Client: The target is a bacterial p-cumate dioxygenase.

Target sequence: MNTHSKGGGQVERADIEDFLYLEADLLDNWLLDDWLKLFTEDAVYEIPATDNPDGRPEETLYIVADNREVLEGRVKRLQSVDAFVESPRSNTRRMISNVRVVGCDDDCVEIVANFMVVRMRKGTIDTYIGRYEHVLEVGERGNFLFRRRRAVLDHDALRPHGKISIIL

Starting minibinder: EEKIEYSKEFPGFEYVKVIFTPVSKGKIYYVDVYLFDKNGNSYELDFTSYLDTEKMKEQTFQYVYNNVVKR

Computed backbone of the complex, before any changes:
């Protein structure tokens, strides 16, 4: 078990894994209001464009580049009957693996992980594969919140009509 | 909030329409891309951008060209 110190405490990889598994469960059950509670007030949710996975949101186009306010709007739209692509909702299954801590400071832990998200809808299956590059804020009780939730797709291109309609 | 709309003819498509919708007091834009092909099909791409409108326009059309038309 890998441990990383933060301000006199320890952050264990197993605790990070449990947090990511909780998040995956919330998302797979479409409990999006509960999912939003996992974010800090200054959080961002990011997915870079597939042709520029290392780009910065201030300089390049992003599939998703939400601050907290925009993320809240995204959740509201996903819960609306007006969200045609996800009404009715897709069945999703998230698999997360290979979790590593790659940085640690006084109040945050930087982590990477592999993900696979399978989306099933109307007889089709879409598979999204990539890596997470998250910054987690560590609370006083050892709980975690996303300060940055970043998903980087391994795909070199999306299909011409390939819209990402779910949270990755 | 005022949407900004551009349209452009692209090889392989009758037209491509792009709508920029400002959010978060204009700090961020939703970018909706609609592609209409010659067979009557339509397709959609979505982005979010912090870029200014001219850079958004340039990069959006470049993305469509490189990843939709040229592929």
């Amino acid at each position: 078990m890998n441990t990383h110190s933060k301000g006199g405490g320890q952050v264990e990889r197993a605790d990070i894994e449990d947090f990511l598994y909780l998040e995956a469960d919330l998302l797979d059950n479409w409990l999006l209001d509960d999912w939003l509670k996992l974010f800090t007030e200054d959080a961002v949710y990011e997915i870079p464009a597939t042709d520029n996975p290392d780009g910065r949101p201030e300089e390049t186009l992003y599939i998703v580049a939400d601050n907290r306010e925009v993320l809240e709007g995204r959740v509201k739209r996903l819960q609306s009957v007006d969200a045609f692509v996800e009404s009715p909702r897709s069945n999703t299954r998230r698999m997360i693996s290979n979790v590593r801590v790659v940085g640690c400071d006084d109040d945050c832990v930087e982590i990477v992980a592999n993900f696979m998200v399978v989306r099933m809808r109307k007889g089709t299956i879409d598979t999204y594969i990539g890596r997470y590059e998250h910054v987690l804020e560590v609370g006083e009780r050892g709980n975690f919140l996303f300060r940055r939730r970043r998903a980087v797709l391994d795909h070199d291109a999306l299909r011409p009509h390939g819209k990402i309609s779910i949270i990755l | 909030e005022e949407k900004i709309e551009y349209s452009k003819e692209f090889p392989g498509f009758e037209y491509v329409k792009v709508i920029f919708t400002p959010v978060s007091k204009g700090k961020i834009y939703y970018v909706d891309v609609y592609l209409f092909d010659k067979n009557g099909n339509s397709y959609e791409l979505d982005f979010t951008s912090y870029l200014d409108t001219e850079k958004m326009k340039e990069q959006t059309f470049q993305y469509v060209y490189n990843n939709v038309v040229k592929r």

All structures and binding outcomes discussed here are computed, not measured.

What happens on mutating the binder's lysine 55 to asparagine?

Consultant: The mutation is predicted to be neutral. Lys55, in the binder's helix, has no stable contact with the target, and asparagine only grazes target Glu59. Elsewhere, binder Leu45 gains packing on target Gly162, while binder Val68 leaves target Pro160. The starting design stays.

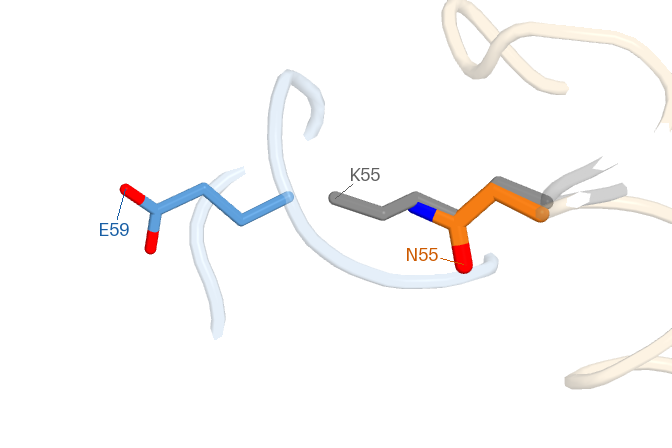
Lysine 55 to asparagine beside target Glu59, with the old side chain gray, the new one orange and the target blue. Only one of the repeated predictions is pictured each time, with dashes for its possible hydrogen bonds; the text goes by what most predictions agree on, which may be fewer bonds.

Client: What about tyrosine 43 to aspartate, aspartate 46 to leucine and tyrosine 63 to isoleucine?

Consultant: This mutant is predicted to bind worse. On the binder's fourth strand, Tyr43 rests against target Pro160 and His161, and Asp46 forms a salt bridge with target Lys163. In the helix, Tyr63 hydrogen-bonds to target Thr50 and packs against Asp51. Losing two rings and a charge pair could explain the result, but the mutant cannot be placed reliably, and no single mutation can be blamed.

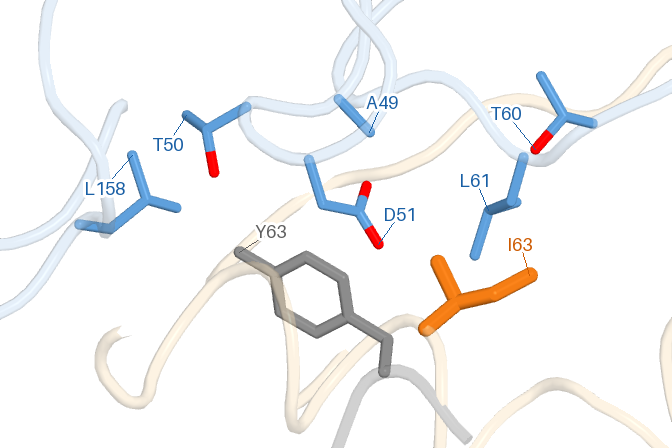
Tyrosine 63 to isoleucine, with target residues including Thr50, Asp51 and Leu61.

Client: And tyrosine 43 to histidine, phenylalanine 47 to valine and lysine 55 to valine?

Consultant: Predicted affinity is about the same, so these are not kept. His43 gives up the packing on target Pro160 and His161. Where Phe47 lies against target Leu61, Tyr62 and Ile63, the smaller valine only brushes the latter two, and Val55 finds no partner. The salt bridges to target Lys163 also go, but new contacts from binder Tyr63 to target Ile63 and Gly162 may compensate.

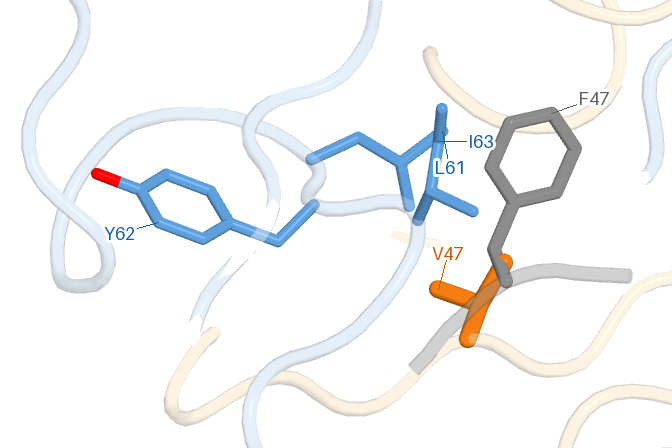
Phenylalanine 47 to valine beside target Leu61, Tyr62 and Ile63.

Client: How about serine 24 to threonine, aspartate 46 to leucine and leucine 51 to arginine?

Consultant: Predicted affinity is far lower. Two of these sit in binder loops: Ser24 hydrogen-bonds to target Asn67 and Glu69, and Leu51 leans on target Glu59 and Thr60. Larger residues may crowd either spot, and Leu46 cannot form a salt bridge with target Lys163. With no dependable model of the complex, the cause remains uncertain.

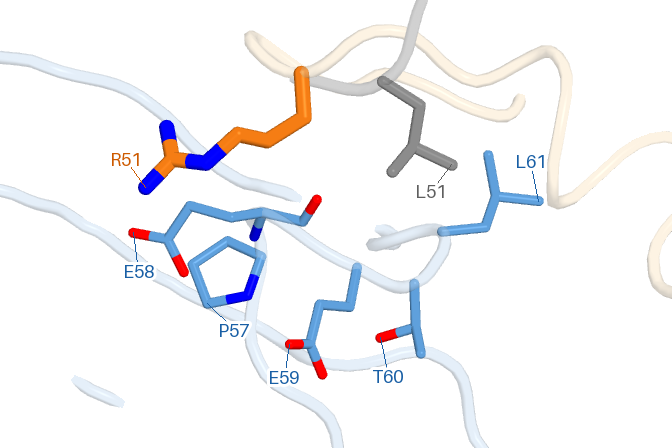
Leucine 51 to arginine, overlaid on the earlier design's pose, beside target Pro57 through Leu61.

Client: What of serine 24 to glycine, tyrosine 50 to valine and leucine 51 to alanine?

Consultant: Together they are predicted to impair binding. Glycine has no hydroxyl, and the hydrogen bonds to target Asn67 and Glu69 disappear. Loop residue 50 still meets target Pro57 but exchanges Ala65 for Glu58, while Ala51 loses leucine's packing on target Glu59 and Thr60. New packing by binder Lys55 and Met56 apparently does not make up the difference.

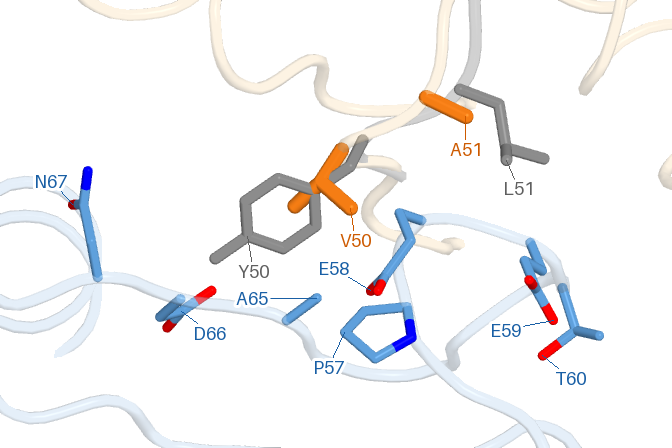
Tyrosine 50 to valine and leucine 51 to alanine, with target Pro57 through Thr60 and Ala65 through Asn67.

Client: What comes of phenylalanine 20 to arginine, tyrosine 50 to serine and arginine 71 to glutamine?

Consultant: This mutant is predicted to bind better and becomes the best design so far. Ser50 replaces tyrosine's packing on target Pro57 and Ala65 with a hydrogen bond to the Pro57 backbone. Binder Thr48 gains hydrogen bonds to the backbone of target Ala65, so removing the ring may let the two strands pair more fully, although some packing is lost elsewhere. Strand position 20 has no lasting contact either way, and position 71 trades packing on target Ala157 for a light touch on Arg159. The credit belongs to the three as a group.

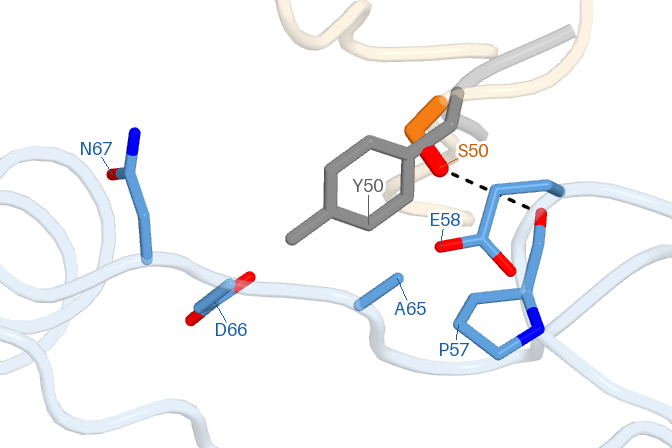
Tyrosine 50 to serine, with target residues including Pro57 and Ala65.

Client: On that background, what about isoleucine 28 to threonine, leucine 45 to isoleucine and lysine 55 to arginine?

Consultant: The predicted effect is strongly negative. Ile28, on the binder's third strand, packs against target Asp66, Asn67 and Val70, whereas Leu45 and Lys55 only skim the target. A smaller, polar threonine may cover that patch poorly, but the mutant's placement is uncertain and the other mutations may contribute.

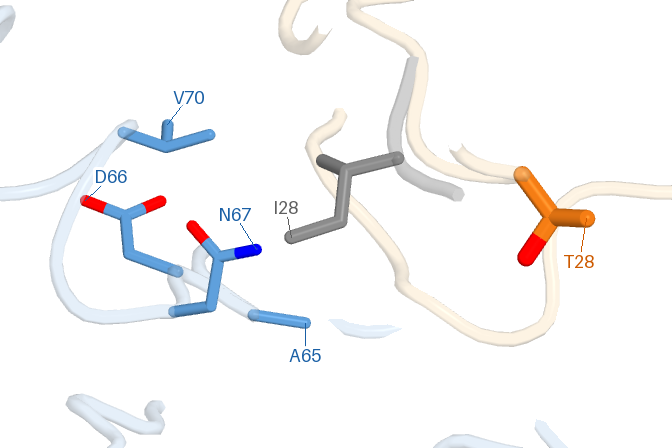
Isoleucine 28 to threonine, overlaid on the earlier design's pose, near target Asp66, Asn67 and Val70.

Client: What does serine 24 to tyrosine do?

Consultant: It is predicted to be highly deleterious. Serine holds its hydroxyl close to the backbone, where it bonds to target Asn67 and Glu69. Tyrosine carries its own beyond a bulky ring, probably too far out for those partners, though no trustworthy arrangement emerges to confirm this.

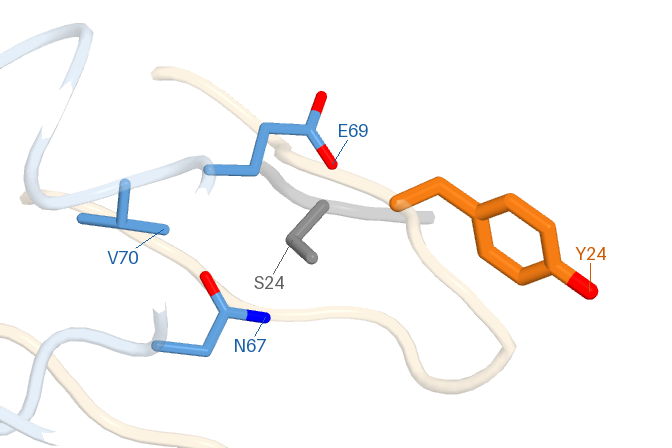
Serine 24 to tyrosine beside target Asn67, Glu69 and Val70.

Client: And serine 24 to glutamate?

Consultant: This mutant is predicted to bind much worse. The hydrogen bonds to target Asn67 and Glu69 vanish, leaving only a glancing contact with Glu69, and binder Asn66 loses its bond to target Asp51. Like charges may repel here, but the mutants with glycine, threonine and tyrosine also fare poorly, suggesting that serine's size and hydroxyl both matter.

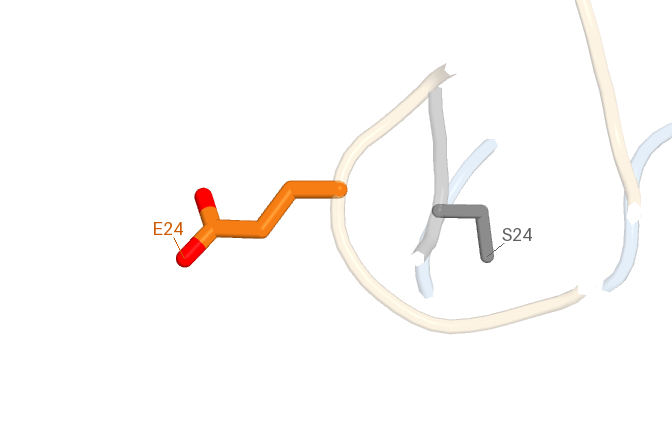
Serine 24 to glutamate, with the old binder overlaid on the new pose and no target residue near enough to draw.

Client: How does leucine 51 to tryptophan fare?

Consultant: Predicted affinity drops sharply. In the best design so far, Leu51 nestles against the target loop from Glu58 to Leu61. Tryptophan's double ring may be too large for that space, although the prediction does not settle where this mutant sits.

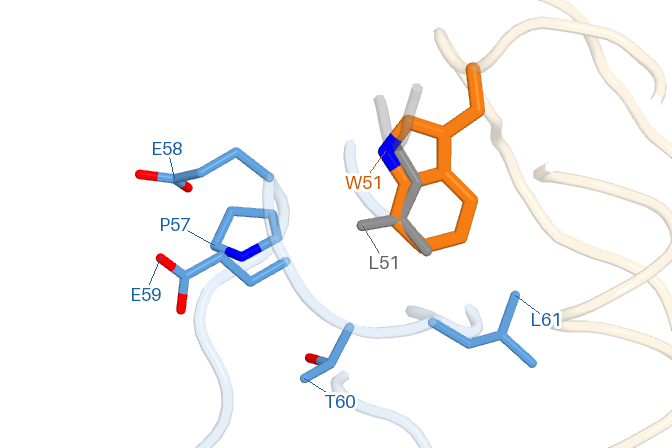
Leucine 51 to tryptophan beside target Pro57 through Leu61.

Client: What about glutamate 44 to glutamine, leucine 51 to phenylalanine and asparagine 67 to serine?

Consultant: These are predicted to impair binding severely. Uncharged glutamine cannot keep the salt bridge to target Lys163, and serine shortens a helix residue that hydrogen-bonds to target Thr50 and packs against Ala157. The new contacts cannot be read reliably. Every mutant replacing Leu51 has lower predicted affinity, hinting at a shape requirement, but only tryptophan tests that alone.

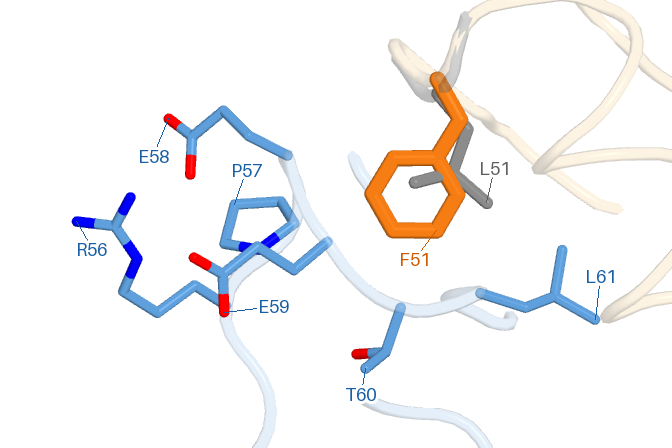
Leucine 51 to phenylalanine, overlaid on the earlier design's pose, beside target Arg56 through Leu61.

Client: What is the effect of tyrosine 63 to tryptophan?

Consultant: Predicted binding is essentially unchanged, so tyrosine stays. Tyr63 now lies against target Ala49 and Leu61; tryptophan keeps Leu61 and swaps Ala49 for Leu158. Either aromatic side chain seems to suit this nonpolar patch.

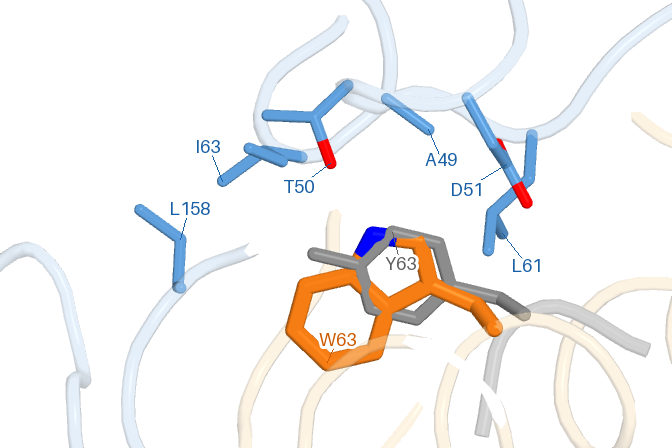
Tyrosine 63 to tryptophan, with target residues including Ala49, Leu61 and Leu158.

Client: And valine 68 to isoleucine?

Consultant: The predicted effect is positive, making this the best design so far. Neither residue holds a consistent target contact in this comparison, so the contacts do not explain the gain. Isoleucine generally suits a helix somewhat better than valine, which is one possible reason.

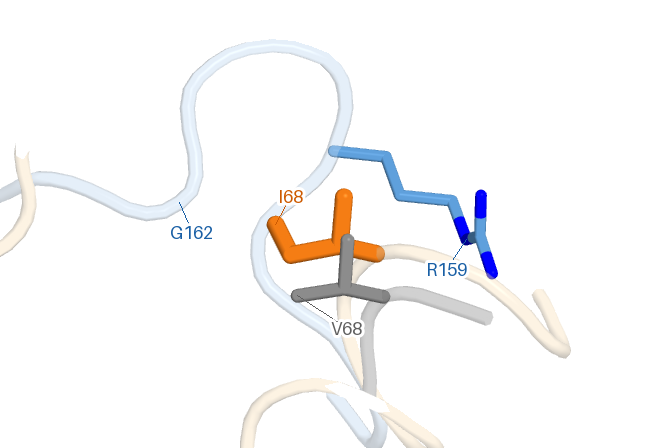
Valine 68 to isoleucine near target Arg159 and Gly162.

Client: What happens with glutamate 44 to lysine?

Consultant: It is predicted to improve binding and is carried forward. By now Glu44, on the fourth strand, hardly reaches target Lys163, whereas Lys44 hydrogen-bonds to it through its own backbone. Binder Asp46 loses its salt bridge to that lysine, but binder Lys55 gains one with target Glu59, and binder Tyr63 adds hydrogen bonds to target Asp51 and Gly162. The benefit may come from this resettling of the interface more than from the new charge itself.

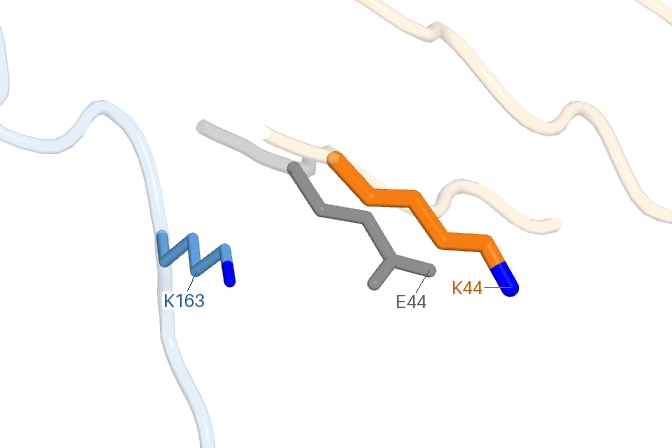
Glutamate 44 to lysine beside target Lys163.

Client: How about isoleucine 19 to glutamate, tyrosine 30 to leucine and aspartate 52 to lysine?

Consultant: This mutant is predicted to bind far worse. Tyr30, on the third strand, hydrogen-bonds to target Arg77, which leucine's side chain cannot do. Binder Lys44, Thr60 and Asn66 lose contacts too. Positions 19 and 52 do not engage the target before or after, but their new charges could disturb the binder's fold, so Leu30 may not be solely responsible.

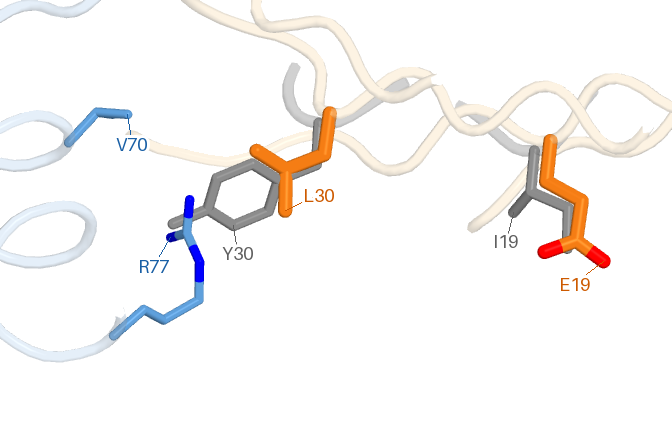
Tyrosine 30 to leucine and isoleucine 19 to glutamate, with target Val70 and Arg77.

Client: And threonine 21 to isoleucine, serine 50 to lysine and glutamine 62 to lysine?

Consultant: The combination is predicted to be neutral and is not adopted. Lys50 packs against target Pro57 in place of serine's hydrogen bond, so that bond appears dispensable. Position 21 still lacks a partner, and position 62 still just brushes target Asp51. Binder Lys55 loses its salt bridge and binder Asn66 its bond to target Asp51, with no evident net cost.

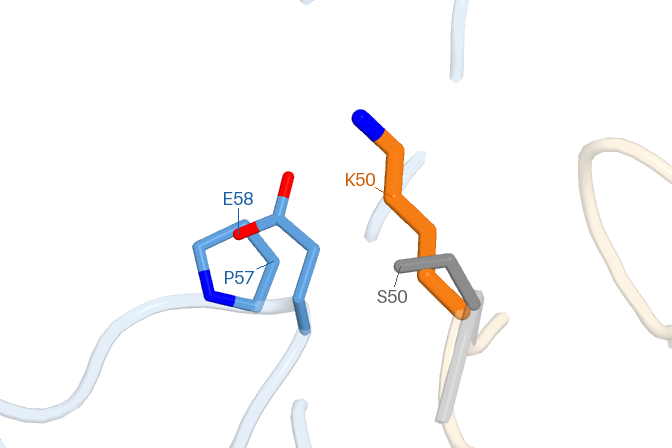
Serine 50 to lysine beside target Pro57 and Glu58.

Client: Which design is best overall?

Consultant: The one combining phenylalanine 20 to arginine, glutamate 44 to lysine, tyrosine 50 to serine, valine 68 to isoleucine and arginine 71 to glutamine. It is predicted to bind far better than the start, with a confidently modelled interface.

Its sequence: EEKIEYSKEFPGFEYVKVIRTPVSKGKIYYVDVYLFDKNGNSYKLDFTSSLDTEKMKEQTFQYVYNNIVKQ

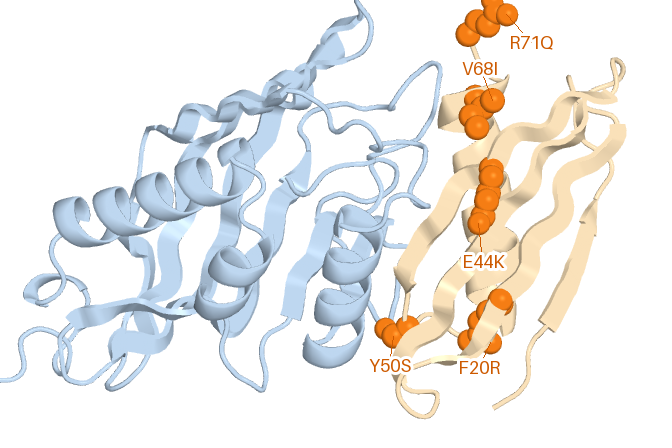
The final complex, with the target pale blue, the binder pale orange and side chains that differ from the start as orange spheres.

Client: So what does this target want from a binder?

Consultant: The predictions favor strand pairing, with binder Thr48 bonded backbone to backbone with target Ile63 and Ala65. Around it, they favor a small hydroxyl at Ser24 for target Asn67 and Glu69, and a medium aliphatic side chain at Leu51 for target Glu59 through Leu61. Hydrophobic Ile28 against target Val70 and hydrogen-bonding Tyr30 at target Arg77 also look worth keeping, though that evidence comes from combined mutations.

In the binder's helix, they accept tyrosine or tryptophan at 63 and prefer isoleucine to valine at 68. Elsewhere, they prefer lysine to glutamate at 44 and accept serine or lysine at 50. Individual salt bridges to target Lys163 seem expendable. They argue most clearly against bulk or negative charge at binder position 24 and a large ring at 51.